User: The target is a DUF1659 domain-containing protein from Clostridium oceanicum, possibly just one domain of it.

Target: MAVAAHKNDSDIVLTLAAGLDKDGKEILRRKTISKINVNANDEDLFTIATEIEKVLMYEVREINRVDKSALIQEG

Starting antibody Fv: VH: QVQLQQPGAELVMPGASVKLSCKASGYTFTSYLIHWVKQRPGEGLEWIGEIITKLGLTNDNQKFKGKATLTVDKSSSTAYMQLSSLTSEDSAVYYCARLDSRLPNSLGMAYWGQGTSVTVSS VL: DIQMTQSPSSLSASLGGKVTITCKASQDINILLAWYQHKPGKGPRLLIHYADRLVPGIPSRFSGSGSGRDYSFSISNLEPVDIATYYCLQDYDRDTFGAGTKLELK

The predicted pose of the binder on its target:
């Protein structure tokens, strides 16, 4: 019996630079964008993150794609 | 100046849906996120989610999945929140707000609507 | 989701006194914490952001402190105008309010 993953949810998680603390250490925050098209390619998601960076006026330190999949027995 | 205009009240029937509006003025609508916040009578504030107005993308509180849907109409500078399958638990004041201010690197929100009081008849 | 445990749920204090309210986060929130004052019939008012940075125009009798998971907010020289409910809000990810603290004057 084969088991397949069926992607059913995708998020973008941005790690943003939110300034410096009193010790001069960078303050990092997260922004999660939900309900991204599961079929979007990585280049499209990177472009979306860049547009979000412009709106937020925070510098993006990290862009993560997070996918959720159901494991289904096919047979 | 920056204003978020909300209708004062909505009376709705149980099981129905309602679409709440938040009309922005005094700034470039697509340059800022819009947040939605719930407050039941005698209870605290509860964050529902936020929408990136330029892109229509959302960051949602998991508690409100299936209950609240956030959208925008960029041409009218209006954010919307649709509440579905209304019950008495949904009777509350609902605020829209700009919670992420870039100037001067504000963490919190300086601009709030006056809130819409939703009453679900019982 | 990040949980914010705010204490106490209510306070009674005398004019000219001092009160302290705390919020504990379920994880490190990197000082990304704000304090709000909320009075009936109005939208919430931002008092403090980044845990201890007073917003311009807010009186210096309001103060905040903390790091990591543990945060405190104080009002000194209490005035009748300070009767309100106070909330912490974490803005590290998917904003979460504390349950609120109702402040009453004796």

Where is the site?

Model: It spans a strand and adjoining loop, I27 to K35, and a helix face around I52. Target residues have no prefix, H: and L: mark the heavy and light chains, and numbering is sequential along each chain. All structures and effects here come from computational prediction, not measurement.

User: H:T58 in CDR-H2 makes a backbone hydrogen bond with S34. L:Y92 in CDR-L3 makes one with R30 and packs against R29 and R30. Say whether H:T58R with L:Y92K raises binding.

Model: It doesn't; predicted binding is flat. Both backbone bonds survive, which may explain the tolerance, although the tyrosine's packing disappears and H:R58 sits near the like-charged K35.

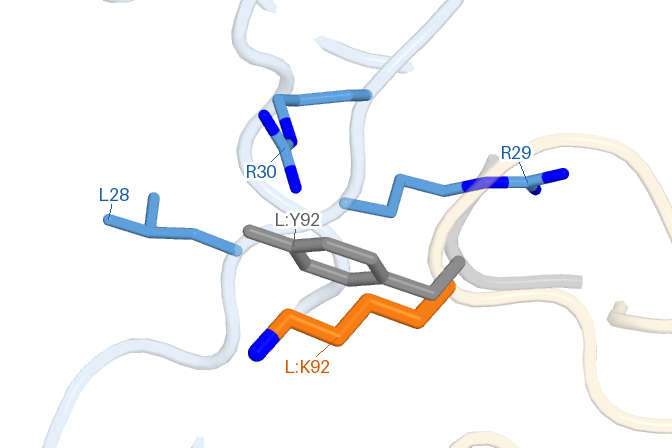
L:Y92K beside L28, R29 and R30, with the old side chain gray, the new one orange and target residues blue. Here and below, any dashes link polar atoms that lie close in one sampled model; the discussion ignores those that don't recur across predictions.

User: Should L:Y92F alone bind worse than the start?

Model: No, it should bind about the same. Phenylalanine keeps the packing and backbone bond, so the hydroxyl seems dispensable.

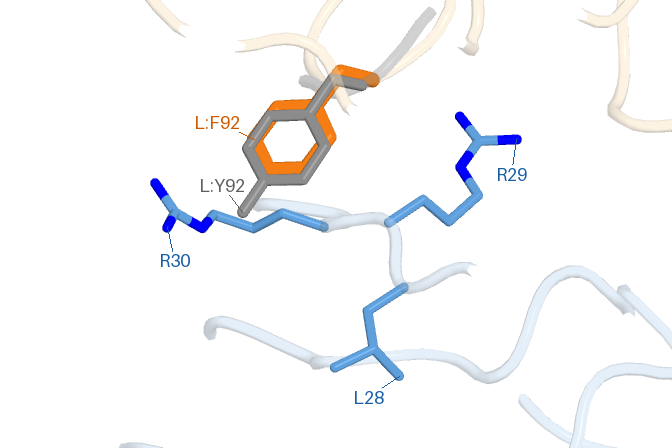
L:Y92F beside L28, R29 and R30.

User: H:G108 in CDR-H3 has no stable target contact. What's the binding outcome of H:G108A with L:Y92Q?

Model: A predicted improvement, making this the best design so far. L:Q92 keeps the R30 bond and adds one to L28's backbone. H:A108 makes no stable contact, but the backbone of nearby H:N105 now bonds to R29. Alanine may steady the loop, though neither mutation is isolated.

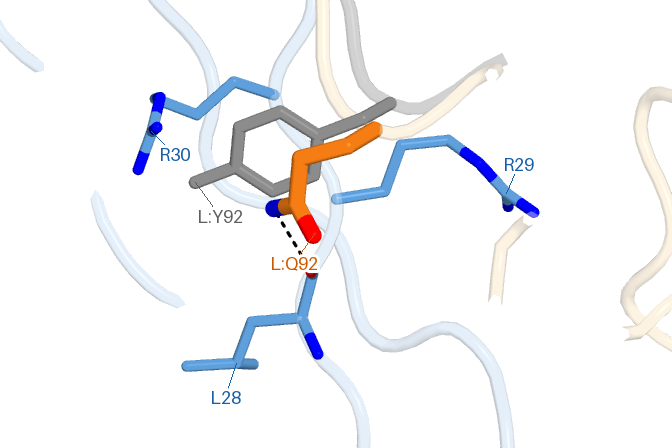
L:Y92Q beside L28, R29 and R30.

User: H:L33 in CDR-H1 rests against L56. Choose one label for adding H:L33D: beneficial, detrimental, or neutral.

Model: Beneficial, as modelled. Aspartate trades that contact for a salt bridge with K31, which apparently welcomes another acidic partner alongside H:E50. This variant becomes the best design so far.

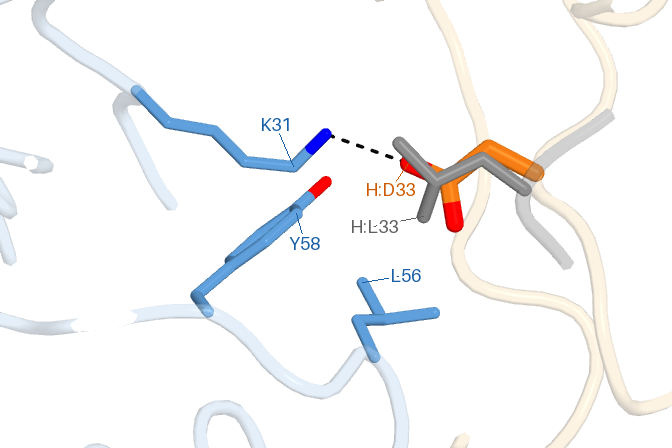
H:L33D with K31, L56 and Y58.

User: H:E50 in CDR-H2 pairs with K31, while L:R94 in CDR-L3 pairs with D11 and lies against T32. Could H:E50L, H:T58L and L:R94Y together weaken the interaction?

Model: Yes, they are predicted to weaken it. H:L58 keeps its backbone bond and L:Y94 still meets T32, but both salt bridges vanish, which is the likely cost.

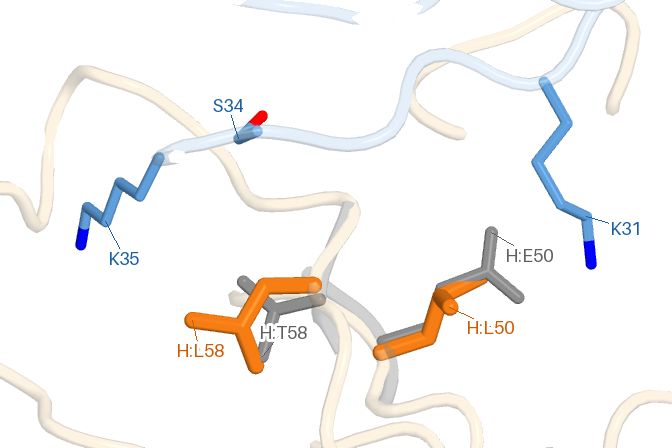
H:T58L and H:E50L with K31, S34 and K35.

User: H:N59 in CDR-H2 also lies against T32. Say whether H:N59L with L:R94N raises binding.

Model: It doesn't; it lowers predicted binding sharply. H:L59 shifts onto K31 and I33, and L:N94 loses the D11 bridge. The H:D33 bridge and the H:T58 backbone bond also go, suggesting a wider disturbance along the strand.

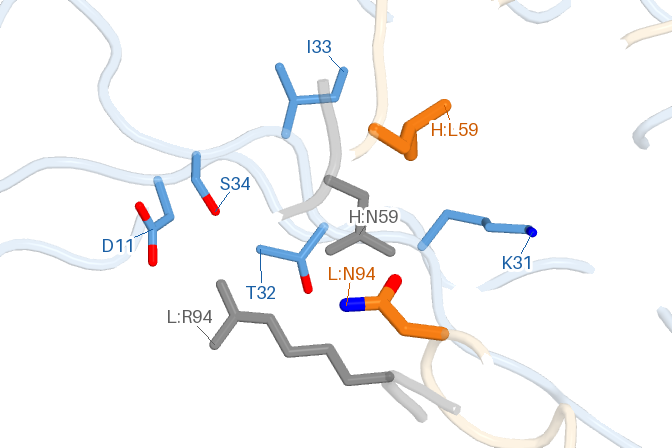
L:R94N and H:N59L with D11 and K31 through S34.

User: H:L55 in CDR-H2 contacts I52. Should H:L55Y with H:N59L bind worse than the best design so far?

Model: Yes, far worse in the prediction. The tyrosine hydrogen-bonds to E51 and covers I52 and V55, and H:L59 touches K31 through I33, but H:D60 loses its hold on S34 and H:N105 its bond to R29. H:N59L is the suspect, being shared with the previous variant.

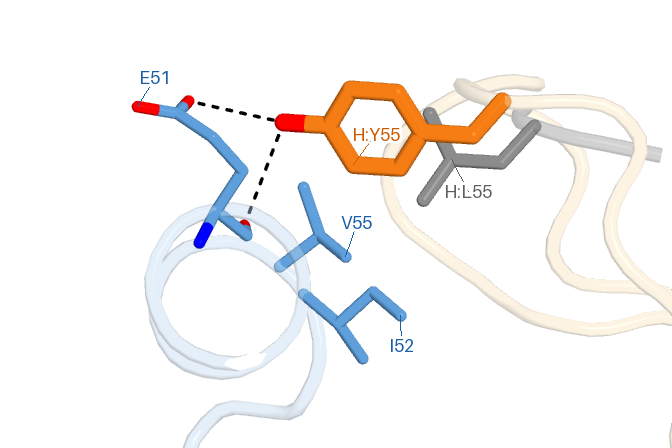
H:L55Y with E51, I52 and V55.

User: H:D33 pairs with K31, H:L55 meets I52, and L:Q92 bonds to L28 and R30. What's the outcome of H:D33L, H:L55F and L:Q92Y?

Model: A large predicted reduction. H:F55 lies against E51 and I52, L:Y92 against R29, and H:L33 returns to L56. Giving up the K31 bridge probably matters, since forming it helped earlier.

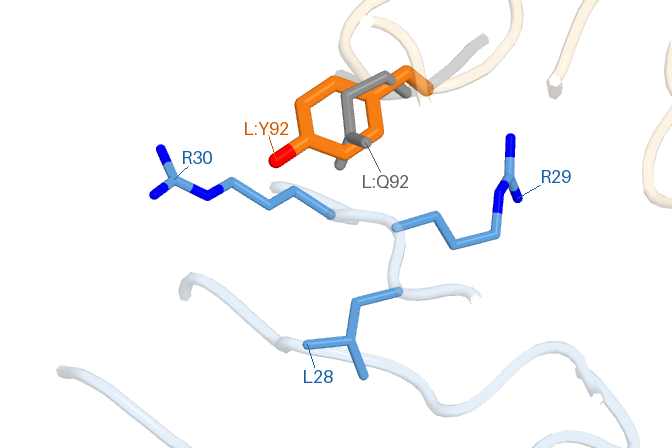
L:Q92Y beside L28, R29 and R30.

User: H:I52 in CDR-H2 nestles against K31, I52 and L56, and L:D93 in CDR-L3 against R30. Is H:I52T with L:D93S beneficial, detrimental, or neutral?

Model: Strongly detrimental, by prediction. Both smaller side chains only graze the target, and L:D91 loses its salt bridge with R29. Threonine probably covers the hydrophobic helix face poorly, though serine may share the blame.

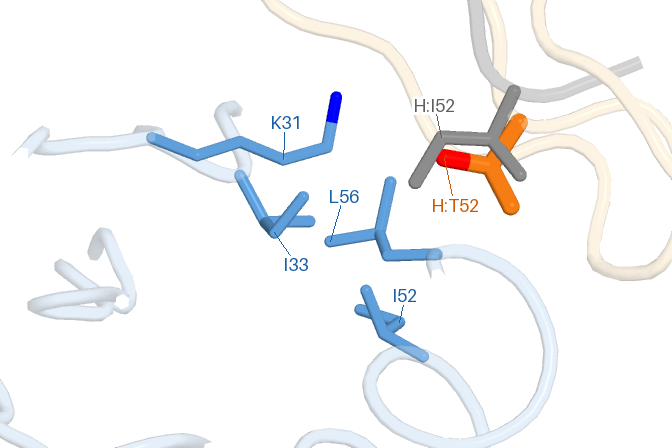
H:I52T with K31, I33, I52 and L56.

User: H:N59 touches T32, and H:L107 in CDR-H3 rests on R29 and Y58. Could H:N59R with H:L107I weaken the interaction?

Model: Yes, it is expected to weaken it greatly. H:R59 bonds to T32's backbone but brings positive charge close to K31, while H:I107 has no lasting contact. Repulsion and lost packing could both contribute.

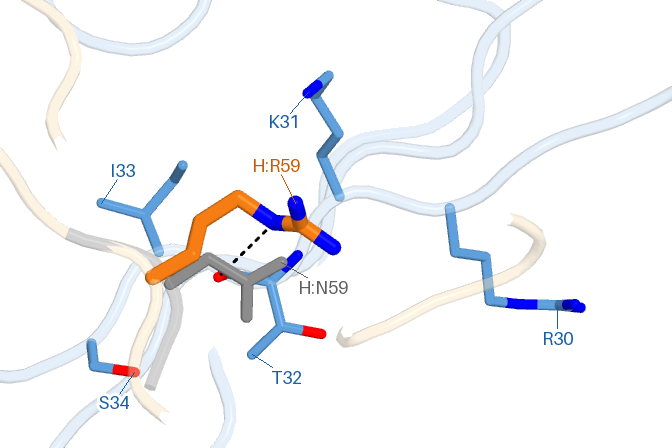
H:N59R with R30 through S34.

User: Say whether H:L55F with L:Q92Y raises binding when H:D33 stays in place.

Model: It doesn't; predicted binding is flat. The rings lie against E51, I52 and V55, and against L28 through R30, respectively. Only H:D33L separates this from the much weaker triple variant, so that mutation accounts for the drop there.

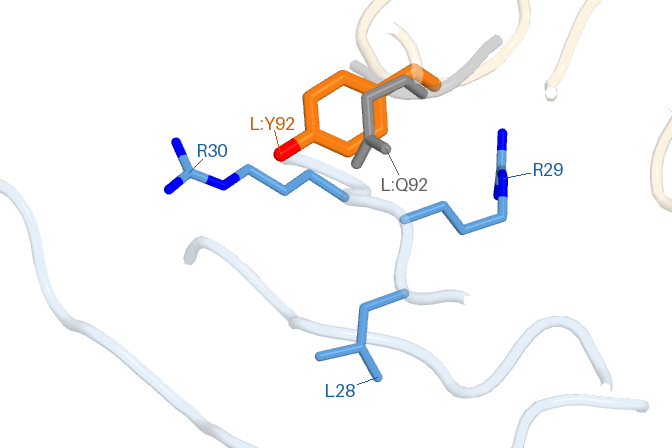
L:Q92Y near L28, R29 and R30.

User: L:N30 in CDR-L1 only brushes I27 and L28. Should L:N30L bind worse than the best design so far?

Model: Yes, it is predicted to bind worse. Leucine makes equally little contact, but H:N105 and L:D91 lose their bonds to R29, and L:Q92 its bond to L28. The effect looks indirect.

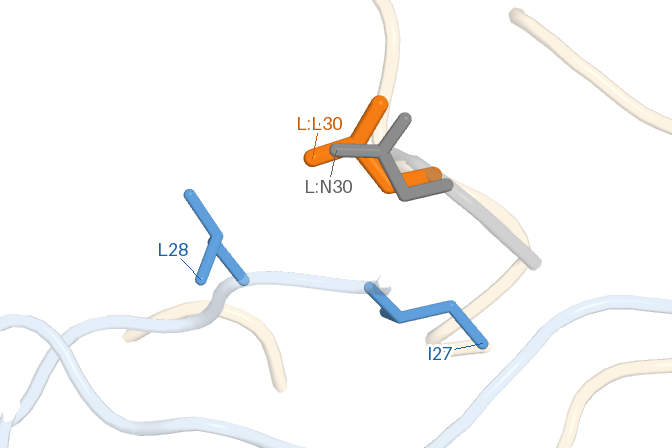
L:N30L beside I27 and L28.

User: H:T58 holds S34 through its backbone. What's the outcome of H:T58Q?

Model: A predicted reduction. That bond persists, while neighboring H:D60 swaps its backbone bond and packing at S34 for a side-chain bond. These small shifts give no clear explanation.

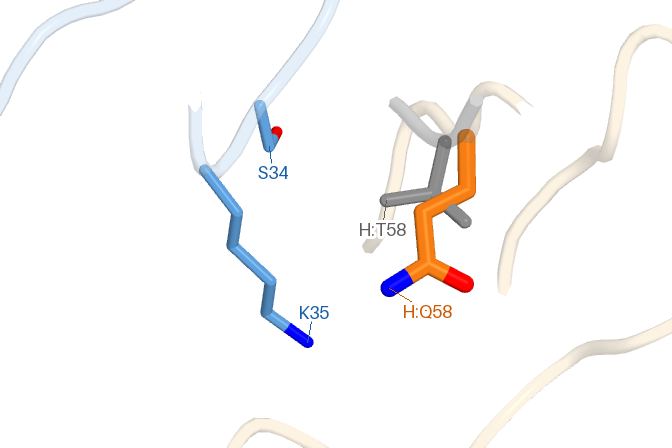
H:T58Q beside S34 and K35.

User: H:D33 pairs with K31, H:L107 rests on R29 and Y58, and L:Q92 bonds to L28 and R30. Choose a label for H:D33Q, H:L107D and L:Q92F together.

Model: Beneficial in the prediction, so this is now the best design so far. H:D107 takes over the K31 bridge and lies against R29, H:Q33 contacts L56, and L:F92 covers L28 through R30. Moving the acid may preserve the charge pairing while freeing H:Q33 to pack, but no single mutation can be credited.

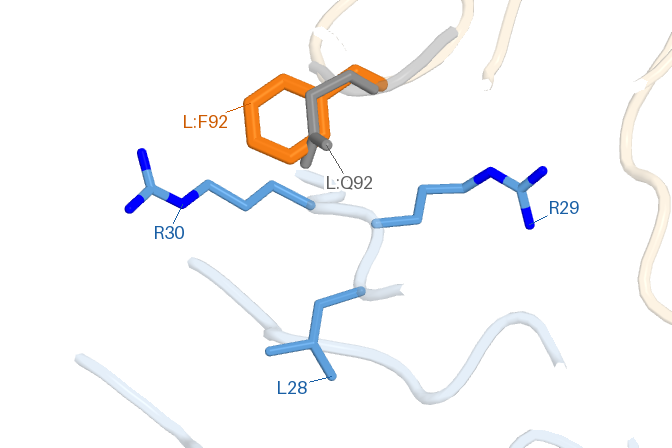
L:Q92F beside L28, R29 and R30.

User: H:I52 contacts I52 and L56, and H:N59 contacts T32. L:Y50 in CDR-L2 rests on A18 and I27 and hydrogen-bonds to A18 and R29. Could H:I52S, H:N59D and L:Y50D weaken the interaction?

Model: Yes, the prediction is much weaker binding. H:D59 adds a bond to S34, but H:S52 and L:D50 lose steady contact. Stripping packing from both the helix and the strands probably outweighs that gain.

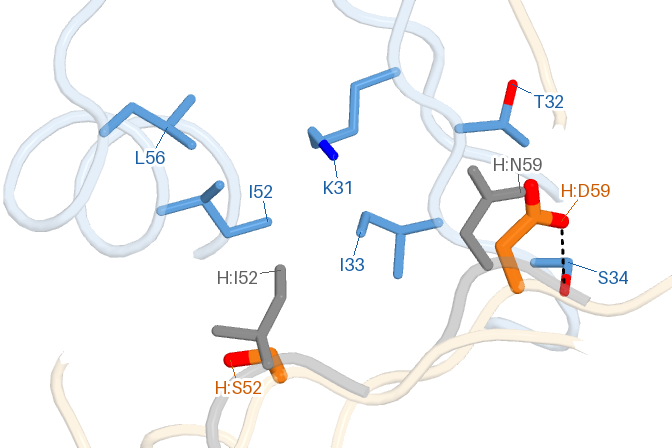
H:N59D and H:I52S with K31 through S34, I52 and L56.

User: L:D52 in CDR-L2 has no stable contact, and L:F92 covers L28 through R30. Say whether L:D52R with L:F92S raises binding.

Model: It doesn't; computed binding is flat. L:R52 also stays clear of the target, and L:S92 keeps just the backbone bond to R30, suggesting the ring is optional.

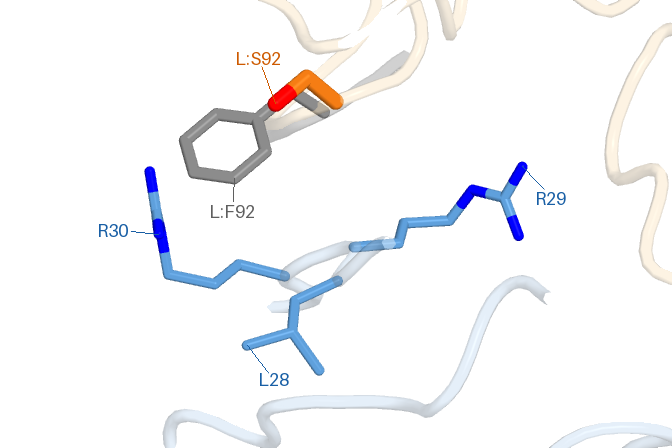
L:F92S beside L28, R29 and R30.

User: Should H:T58V, at the residue bonded to S34, bind worse than the best design so far?

Model: No, it should bind about the same. Valine resembles threonine in shape and keeps the backbone bond. H:D60 shifts just as it did with glutamine, so that shift alone cannot explain the earlier loss.

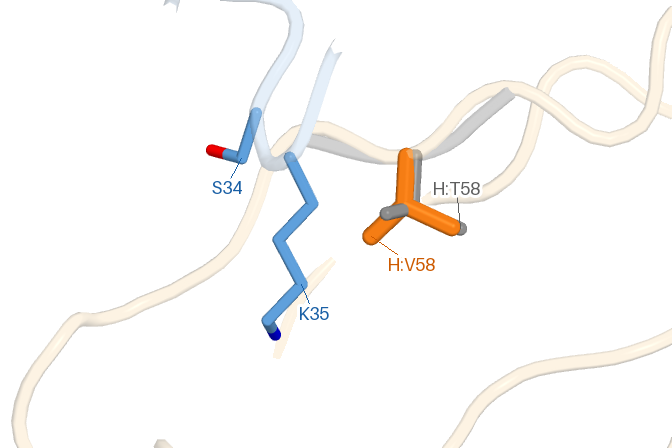
H:T58V beside S34 and K35.

User: H:Y32 in CDR-H1 only skims L56. What's the outcome of H:Y32R?

Model: A predicted reduction. Arginine merely brushes M57, while CDR-H3 rearranges: H:N105 leaves A18, G19 and R29, and H:L103 and H:P104 meet Y58. The tyrosine may help position that loop.

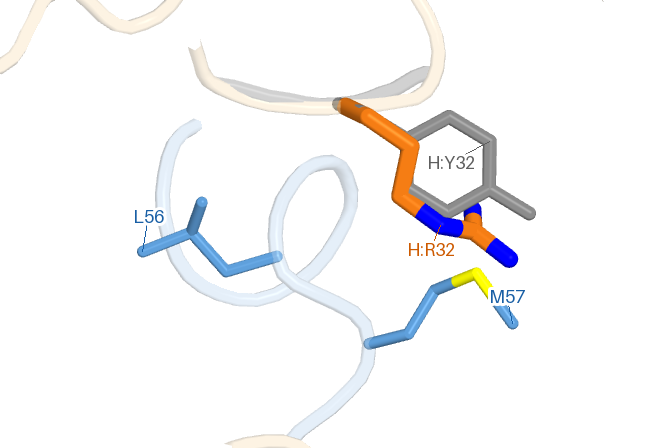
H:Y32R beside L56 and M57.

User: Which design is best overall?

Model: The one carrying H:L33Q, H:L107D, H:G108A and L:Y92F relative to the start. It is predicted to bind far better than the starting Fv, with a confidently modelled interface.

Final design: VH: QVQLQQPGAELVMPGASVKLSCKASGYTFTSYQIHWVKQRPGEGLEWIGEIITKLGLTNDNQKFKGKATLTVDKSSSTAYMQLSSLTSEDSAVYYCARLDSRLPNSDAMAYWGQGTSVTVSS VL: DIQMTQSPSSLSASLGGKVTITCKASQDINILLAWYQHKPGKGPRLLIHYADRLVPGIPSRFSGSGSGRDYSFSISNLEPVDIATYYCLQDFDRDTFGAGTKLELK

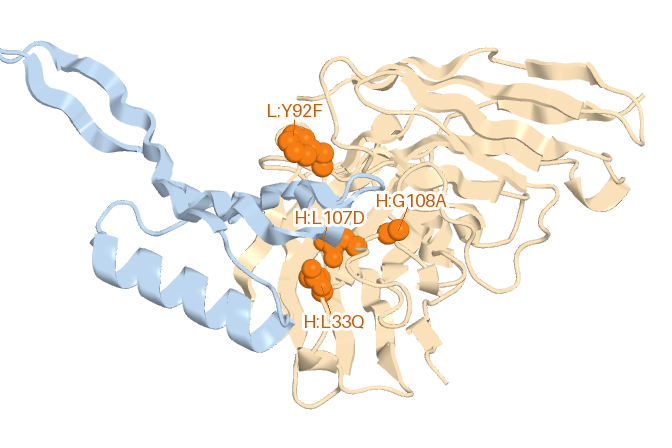
The final complex, with the target pale blue, the binder pale orange and side chains that differ from the start as orange spheres.

User: What does this target want from a binder?

Model: The predictions favor acids around its basic strand: H:E50 plus an aspartate at H:107 or H:33 for K31, and L:D91 for R29. They favor hydrophobic side chains against the helix, as at H:I52, H:L55 and H:L57, and an aromatic L:Y50 over A18 and I27.

Backbone hydrogen bonds hold the strand, from L:92 to R30 and from H:58 to S34. L:92 accepts varied side chains, while H:58 takes threonine or valine more readily than glutamine. The H:N105 bond to R29 also seems worth preserving, as its loss repeatedly accompanies weaker predicted binding.

The predictions argue against removing acid from around K31 or bringing positive charge near it. They also disfavor shrinking H:I52 and replacing H:N59 or L:R94, though those changes only appear in combinations. Even H:Y32 and L:N30 are best kept, despite making little contact when mutated.